# Editing an antibody Fv against a COQ10 START domain protein

The surface this binder covers takes in the target's C-terminal helix and tail, a proline-bearing stretch between short helices, and a patch near the N-terminus. The target is a coenzyme Q-binding protein COQ10 START domain-containing protein, possibly a single domain of it. All structures and binding effects described here are computed predictions rather than measurements.

Target: MFTLKQTQEIPVSLEEAWDFFSRPQNLNEITPPDLEFRITSGKPEPMHEGQIITYKIKVAPMIWNSWVTEIKAVKPGKQFIDEQRSGPYKFWHHLHQFESTDNGTLLKDLVNYSLPFGILGNVAHSLYVKNKLQKIFNFRRQILLEKFG

Starting Fv: VH: DVQLQESGPSLVKPSQTLSLTCSVTGDSDSRRPLSWIRKFPGNRLEYMGYVGRNGKTGYNPSLKSRISITRDTSKNQYYLDLNSVTTEDTATYYCANNRLDYWGQGTLVTVSA VL: DIVLTQSPATLSVTPGNSVSLSCRASQSVELFLHWYQQKSHESPRLLIKYAMRRESGIPSRFRGRGRGTRFRLSINSVETEDFGMYFCQQSRNTNKTFGGGTKLEIK

Co-folded model of the target and the binder:
């Protein structure tokens, strides 16, 4: 079981931050473009409890994998969880939290994940996935800084 | 539609302060981050600096002793001051949003005696 | 400062042919590299952001690729409206920098 944490303060109101992050299509905008994935569950609606979002994710040249996420524990303006129901991880649980601050909104991301049993026996694969996730969140941090300020 | 328009003098004498205004229209948010960029003769672009949403500024180190970027949120206007100019500051000056995905038309400023 | 070196300085091409422009960074900018077009008497126009993401309204003949220190902008089947200056720009840090530009001109 591995954990990734990230926090970032952005200079916008809690309401504005929530409005942006609770729309799945906006999350695509802040994802590295070389991480090819497409939402396949139709036109995404604003996030709600029990919502199923499906994706196709390119894992190798010409090889696409399916990912099914369920949205859980939605508290408007405060948090939501995206949890893998089917996909490349053995376990995936991503908590998104939002807190008002004097200078804007503090974004908190807590990812708990584990890899399939065969992959866990390969330390290089575990480091590869950890590094890839860190690059994704570093990219997100920079884009949010450029977008909000 | 959001529009950026640079304005100010087209001719400035050496040692004086170059002062430009960027007027923003079509945008109800008067606190958006804004950047200044200049283009020298010979097609070289130089990023000058920005003012962020909270009023924090960041400047190109080569200009830091001479540059000031400010704003007036009541007018949705942003200002560039460049002190102690020389003929090497002759350039077309642009304002743009901080992501540099939309730009003003630019204004040519010539520094000459 | 992160220095961006563009090559070639000038590229002459017959419309209908394809070209590739190069941008090299003095240190890694990850994916924070963007491409601009500037025609005479116009402001710069963003073409590609984040190395490979086309801006809205940009024709699919423009394609970007690269990461780290080496980047390319490809224009497949150049059209007459494509002639002008092309600049790369990095945003890895707050002191953004531009490449020296490539002039794309008719052969």
């Amino acid at each position: 079981m591995f954990t990734l944490k990230q926090t970032q303060e952005i200079p916008v109101s809690l309401e504005e931050a929530w409005d942006f992050f609770s729309r799945p299509q906006n999350l695509n905008e802040i994802t590295p473009p070389d991480l090819e994935f497409r939402i396949t569950s139709g036109k995404p609606e604003p996030m709600h409890e029990g919502q199923i979002i499906t994706y196709k994710i390119k894992v190798a040249p010409m090889i696409w994998n399916s990912w099914v996420t369920e949205i859980k524990a939605v508290k408007p303006g405060k948090q939501f969880i995206d949890e893998q129901r089917s996909g490349p991880y053995k376990f995936w649980h991503h908590l998104h939290q939002f807190e008002s601050t004097d200078n804007g909104t503090l974004l908190k991301d807590l990812v708990n994940y584990s890899l399939p049993f065969g992959i866990l026996g390969n330390v290089a694969h575990s480091l590869y996935v950890k590094n890839k996730l860190q690059k994704i969140f570093n990219f997100r941090r920079q884009i949010l800084l450029e977008k909000f300020g | 539609d959001v529009q950026l328009q640079e304005s100010g003098p087209s001719l400035v004498k050496p040692s004086q302060t170059l002062s430009l205004t960027c007027s923003v229209t079509g945008d109800s948010d008067s606190r958006r981050p804004l950047s200044w960029i200049r283009k020298f003769p010979g097609n070289r672009l130089e990023y000058m600096g920005y003012v962020g949403r909270n009023g924090k500024t960041g400047y190109n180190p080569s200009l830091k002793s001479r540059i000031s970027i400010t704003r007036d949120t009541s007018k949705n206007q942003y200002y560039l001051d460049l002190n102690s100019v020389t003929t090497e500051d002759t350039a077309t000056y642009y304002c743009a949003n901080n992501r540099l995905d939309y730009w003003g038309q630019g204004t040519l400023v010539t520094v000459s005696a | 400062d992160i220095v961006l070196t563009q090559s070639p300085a000038t590229l002459s091409v017959t419309p209908g042919n394809s070209v590739s422009l190069s941008c090299r960074a003095s240190q890694s900018v990850e994916l924070f590299l963007h491409w601009y077009q500037q025609k005479s008497h116009e402001s710069p126009r963003l073409l590609i952001k984040y190395a490979m993401r086309r801006e809205s309204g940009i024709p699919s003949r423009f394609r970007g690729r690269g990461r780290g220190t080496r980047f390319r902008l490809s224009i497949n089947s150049v059209e007459t409206e494509d002639f002008g200056m092309y600049f790369c720009q990095q945003s890895r840090n707050t002191n953004k920098t531009f490449g020296g530009g490539t002039k794309l001109e008719i052969k």

Binder residues carry H: (heavy chain) or L: (light chain), and unprefixed residues belong to the target. Numbering runs sequentially along each chain and follows no antibody scheme. Each step edits the baseline, the best design so far.

## 1. H:P33V and L:L31F

Against the baseline, H:P33V with L:L31F likely ties on binding. In CDR-H1, H:Pro33 only grazes Phe148 and Gly149, whereas valine rests against Gly149. In CDR-L1, phenylalanine keeps the contacts of L:Leu31 with Pro33 and Asp34 but loses Phe139. Nearby, L:Arg53 gains a hydrogen bond to the Asn28 backbone and L:Met52 leaves Asp34. These gains and losses may cancel, and neither edit is kept.

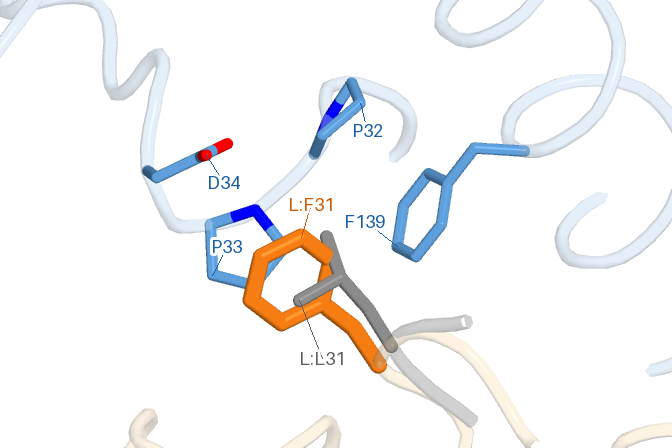
L:L31F beside Pro32, Pro33, Asp34 and Phe139, with the old side chain gray, the new one orange and target residues blue. In every panel, a dashed line is a polar contact in that particular model; a bond that most other predictions lack is treated as absent in the text.

## 2. L:S91E

L:S91E probably makes a much worse binder. L:Ser91 in CDR-L3 hydrogen-bonds to Glu146 and, through its backbone, to Gln142. The variant cannot be placed reliably on the target. Glutamate plausibly crowds a site suited to a small hydroxyl residue and repels Glu146. The baseline stands.

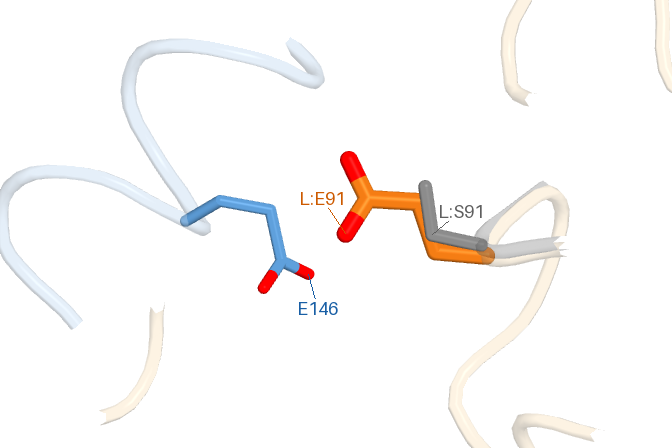
L:S91E beside Glu146.

## 3. L:F32R

Upon L:F32R, the complex is predicted to form far less readily. The ring of L:Phe32 in CDR-L1 lies against Phe139 and Gln142 on the C-terminal helix. With arginine, no dependable binding mode emerges. A flexible, charged side chain is likely a poor cover for this partly aromatic surface, and the edit is dropped.

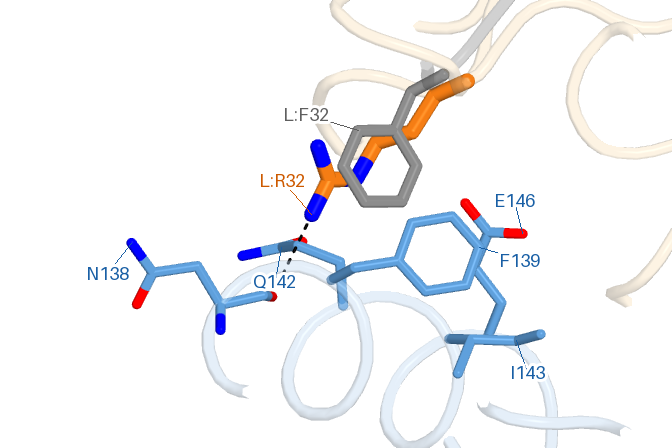
L:F32R among Asn138, Phe139, Gln142, Ile143 and Glu146.

## 4. H:D101E

Variant H:D101E has higher predicted affinity than the baseline. The edit lengthens an acidic CDR-H3 side chain by one methylene. Neither aspartate nor glutamate touches the target consistently, so the contacts do not explain the gain. H:Glu101 joins the baseline.

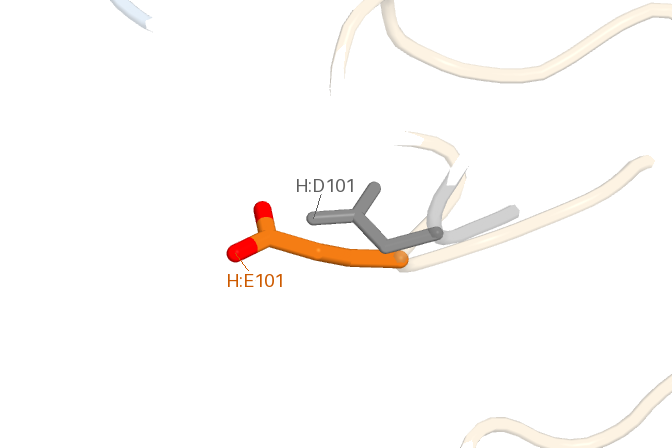
H:D101E, with no target residue close enough to be drawn.

## 5. L:R53K

For the binder carrying L:R53K, modelled association is on par with the baseline. L:Arg53 in CDR-L2 hydrogen-bonds to the backbone of Glu29 and Thr31 and leans on Pro33, while lysine merely brushes Glu29. Those bonds therefore seem dispensable, perhaps because a positive charge remains near the acidic Glu29. Arginine stays.

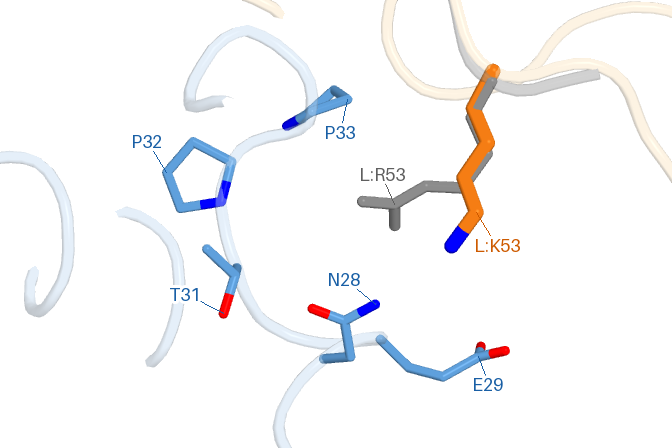
L:R53K near Asn28, Glu29, Thr31, Pro32 and Pro33.

## 6. H:R53F and L:R92D

The binder bearing H:R53F and L:R92D is expected to engage the target far less tightly than the baseline does. H:Arg53 in CDR-H2 lies across Pro11 and Val12 and forms a salt bridge with Glu16. L:Arg92 in CDR-L3 bonds to Gln142 through its backbone. The variant's placement is too uncertain to assign contacts. Phenylalanine cannot pair with Glu16, and aspartate adds negative charge near an already acidic surface. Either could be responsible, and both edits are discarded.

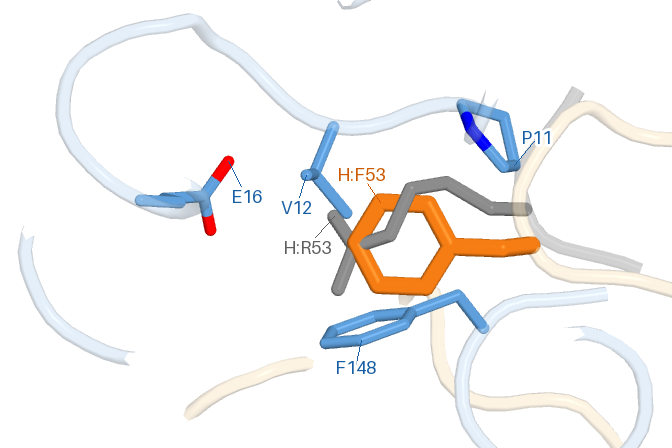
H:R53F near Pro11, Val12, Glu16 and Phe148.

## 7. H:P33H, H:R99M and L:N93Q

The combination of H:P33H, H:R99M and L:N93Q likely wins on binding. H:Arg99 in CDR-H3 sits against Glu146 and Lys147, which puts its positive charge close to the lysine's. Methionine keeps that packing without the charge, and H:Asn98 gains a hydrogen bond to the Lys147 backbone.

H:His33 only skims Glu146 and Gly149, and L:Gln93 gives up the asparagine's faint contact with Gln142. Relief of repulsion is a plausible explanation, though no edit is tested alone. All three enter the baseline.

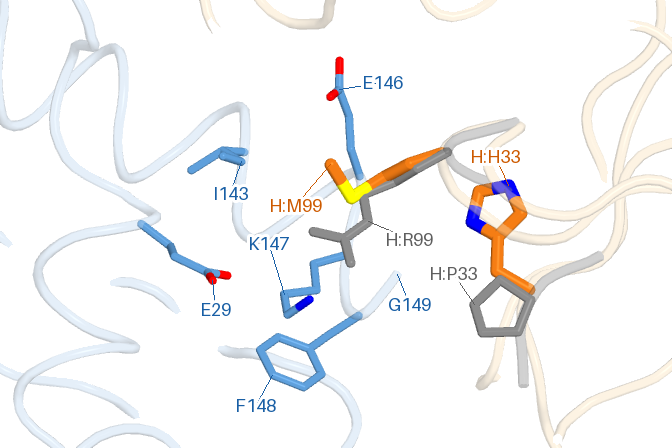
H:R99M and H:P33H near Glu146, Lys147, Phe148 and Gly149.

## 8. H:H33R, L:R53L and L:R92S

Together, H:H33R, L:R53L and L:R92S probably make a worse binder. H:Arg33 makes firmer contact than histidine, lying against Gly149 and bonding to its backbone. L:Leu53 meets Pro33 but gives up the positive charge and the bonds to Glu29 and Thr31. L:Ser92, like the arginine before it, just grazes Gln142, and H:Asn98 loses its bond to Lys147. Since lysine is tolerated at L:53, the missing charge may contribute. None of the edits is kept.

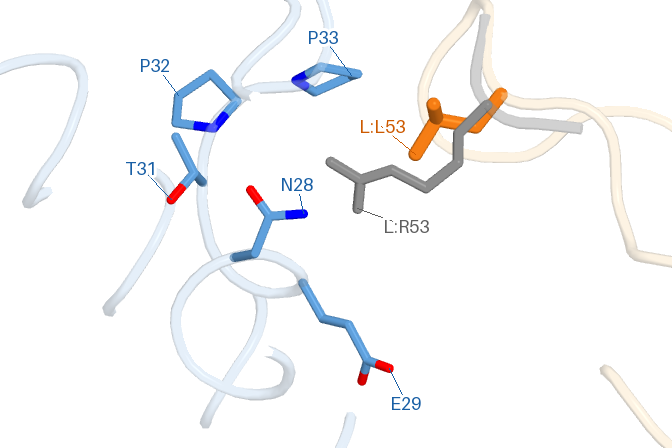
L:R53L near Asn28, Glu29, Thr31, Pro32 and Pro33.

## 9. H:R53Y and L:R53E

With H:R53Y and L:R53E, the modelled complex forms less readily. H:Arg53 bonds to the Pro11 backbone, covers Pro11, Val12 and Phe148, and pairs with Glu16. Tyrosine retains only the packing against Pro11. L:Glu53 loses the bonds to Glu29 and Thr31 and scarcely reaches Pro33, and the bond from H:Asn98 to Lys147 also goes. Both edits remove a positive charge near a target glutamate, which may explain the decline. The baseline is unchanged.

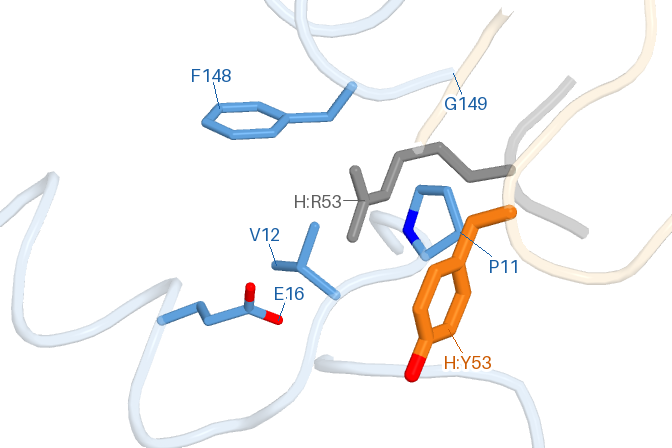
H:R53Y near Pro11, Val12, Glu16, Phe148 and Gly149.

## 10. L:L31F, L:Y50K and L:S91R

The variant combining L:L31F, L:Y50K and L:S91R has far lower predicted affinity. In the baseline, L:Leu31 touches Pro33 and Phe139, while L:Tyr50 in CDR-L2 spans Pro33, Phe139 and Ile143. Both L:Tyr50 and L:Ser91 hydrogen-bond to Glu146.

The variant has no credible placement on the target. L:L31F is part of the tie in step 1, so suspicion falls more on lysine against a hydrophobic patch and bulky arginine in the serine's place. The set is dropped.

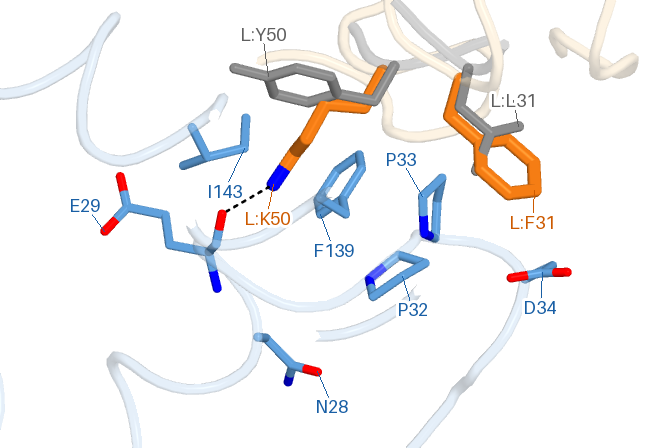
L:Y50K and L:L31F near Pro32, Pro33, Asp34, Phe139 and Ile143.

## 11. H:R53Q, H:N54S and L:R53N

With H:R53Q, H:N54S and L:R53N, predicted association is disfavored relative to the baseline. H:Gln53 still lies against Pro11 but loses the arginine's other contacts, including the Glu16 salt bridge. H:Ser54 gives up a marginal contact with Pro11, and L:Asn53 exchanges the bonds to Glu29 and Thr31 for contact with Pro33. Neutral amides apparently cannot stand in for this pair of arginines, although the edits' shares are unknown. None is retained.

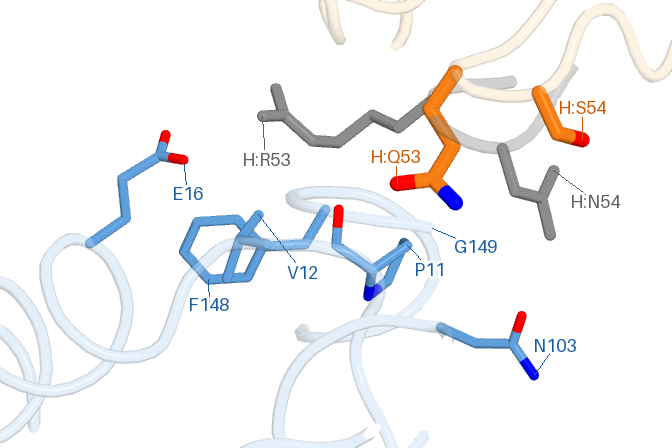
H:R53Q and H:N54S near Pro11, Val12, Glu16 and Phe148.

## 12. L:Y50I

The binder bearing L:Y50I is predicted to hold the target less tightly than the baseline does. Isoleucine still meets Pro33, Phe139 and Ile143 but cannot make the tyrosine's hydrogen bond to Glu146. New contacts from L:Leu31 to Pro32 and from L:Arg53 to the Asn28 backbone do not make up the difference. Hydrophobicity alone seems insufficient here, and the ring, its hydroxyl or both may matter. Tyrosine stays.

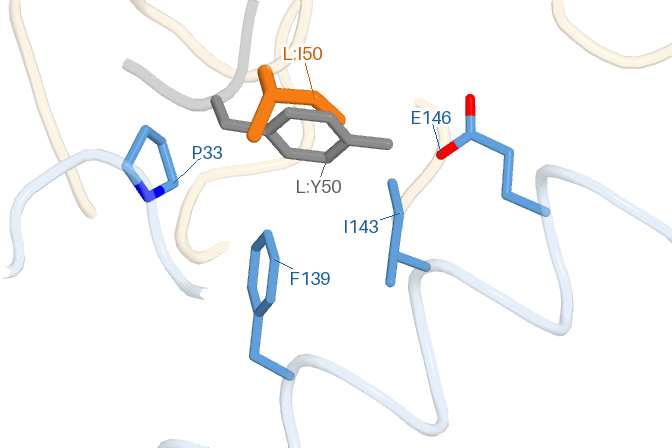
L:Y50I among Pro33, Phe139, Ile143 and Glu146.

## 13. H:N98A and L:S91T

H:N98A with L:S91T likely ties with the baseline on binding. Alanine loses the hydrogen bonds from H:Asn98 to the Glu146 and Lys147 backbone and keeps only light contact, which suggests those bonds add little. Threonine preserves the serine's bonds to Gln142 and Glu146, consistent with a site that suits a small hydroxyl residue. Neither edit is adopted.

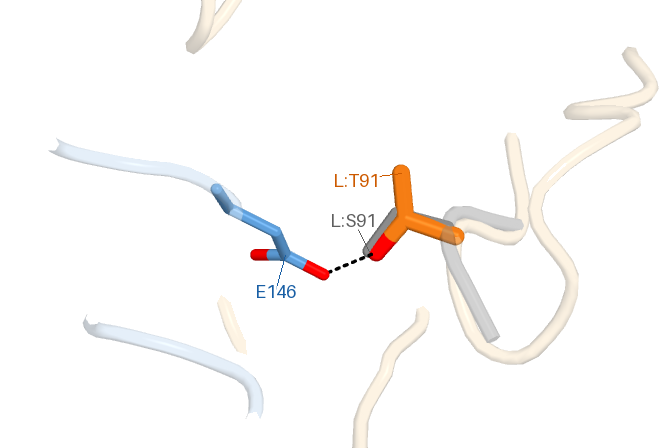
L:S91T beside Glu146.

## 14. H:D29S and H:H33P

H:D29S with H:H33P probably makes a better binder. H:Asp29 in CDR-H1 sits near the like-charged Glu16, whereas neutral serine just brushes it. The restored H:Pro33 nestles against Lys147, Phe148 and Gly149, in place of the histidine's glancing contacts.

Elsewhere, L:Leu31 gains contact with Asp34, and Glu146 trades its hydrogen bonds with L:Tyr50 and L:Ser91 for a salt bridge with L:Lys96. H:Asn98 loses its bond to Lys147. Reduced repulsion and closer packing may both help, but their effects cannot be separated. Both edits are carried forward.

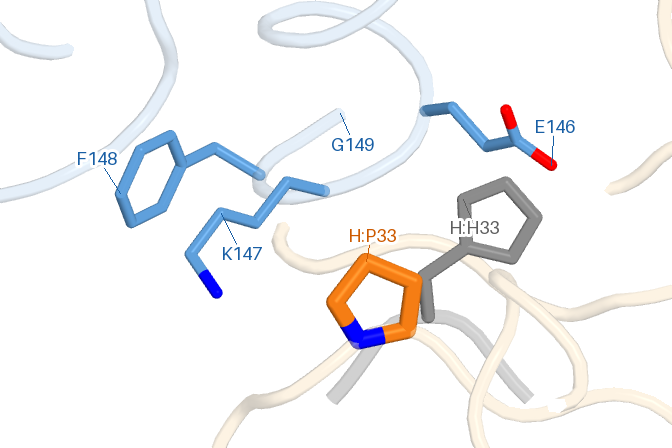
H:H33P near Glu146, Lys147, Phe148 and Gly149.

## The resulting design

The best design overall is the one from step 14: VH: DVQLQESGPSLVKPSQTLSLTCSVTGDSSSRRPLSWIRKFPGNRLEYMGYVGRNGKTGYNPSLKSRISITRDTSKNQYYLDLNSVTTEDTATYYCANNMLEYWGQGTLVTVSA VL: DIVLTQSPATLSVTPGNSVSLSCRASQSVELFLHWYQQKSHESPRLLIKYAMRRESGIPSRFRGRGRGTRFRLSINSVETEDFGMYFCQQSRQTNKTFGGGTKLEIK

It differs from the start by H:D29S, H:R99M, H:D101E and L:N93Q. Its predicted binding is far better than that of the starting Fv, and its interface is modelled with moderate confidence.

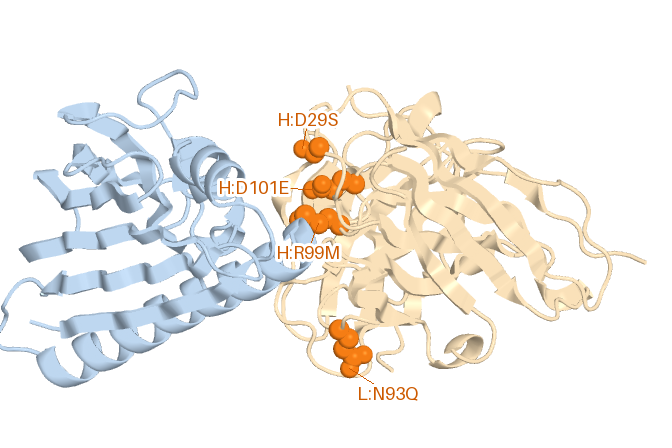
The whole final complex, with the target pale blue, the binder pale orange and side chains that differ from the start as orange spheres.

## What this target wants

The predictions favor aromatic cover for the patch around Pro33, Phe139, Gln142 and Ile143, supplied by L:Phe32 and L:Tyr50. Beside Glu146 they favor a small hydroxyl residue at L:91, either serine or threonine.

Positive charge appears to suit the target's acidic residues, with arginine at H:53 for Glu16 and arginine or lysine at L:53 near Glu29. Losses at these two positions come only from combined edits, so that reading is tentative. The final model also pairs L:Lys96 with Glu146 and the framework residue L:Arg67 with Asp34, though neither position is edited.

Improved designs carry neutral residues where like charges otherwise meet: H:Ser29 near Glu16 and H:Met99 against Lys147. H:Pro33 fits the target's tail in the final model, and H:Glu101 is favored for reasons the contacts do not reveal.

The predictions argue against charged replacements for the two aromatics, isoleucine at L:50, long charged side chains at L:91, and removing both position-53 arginines together.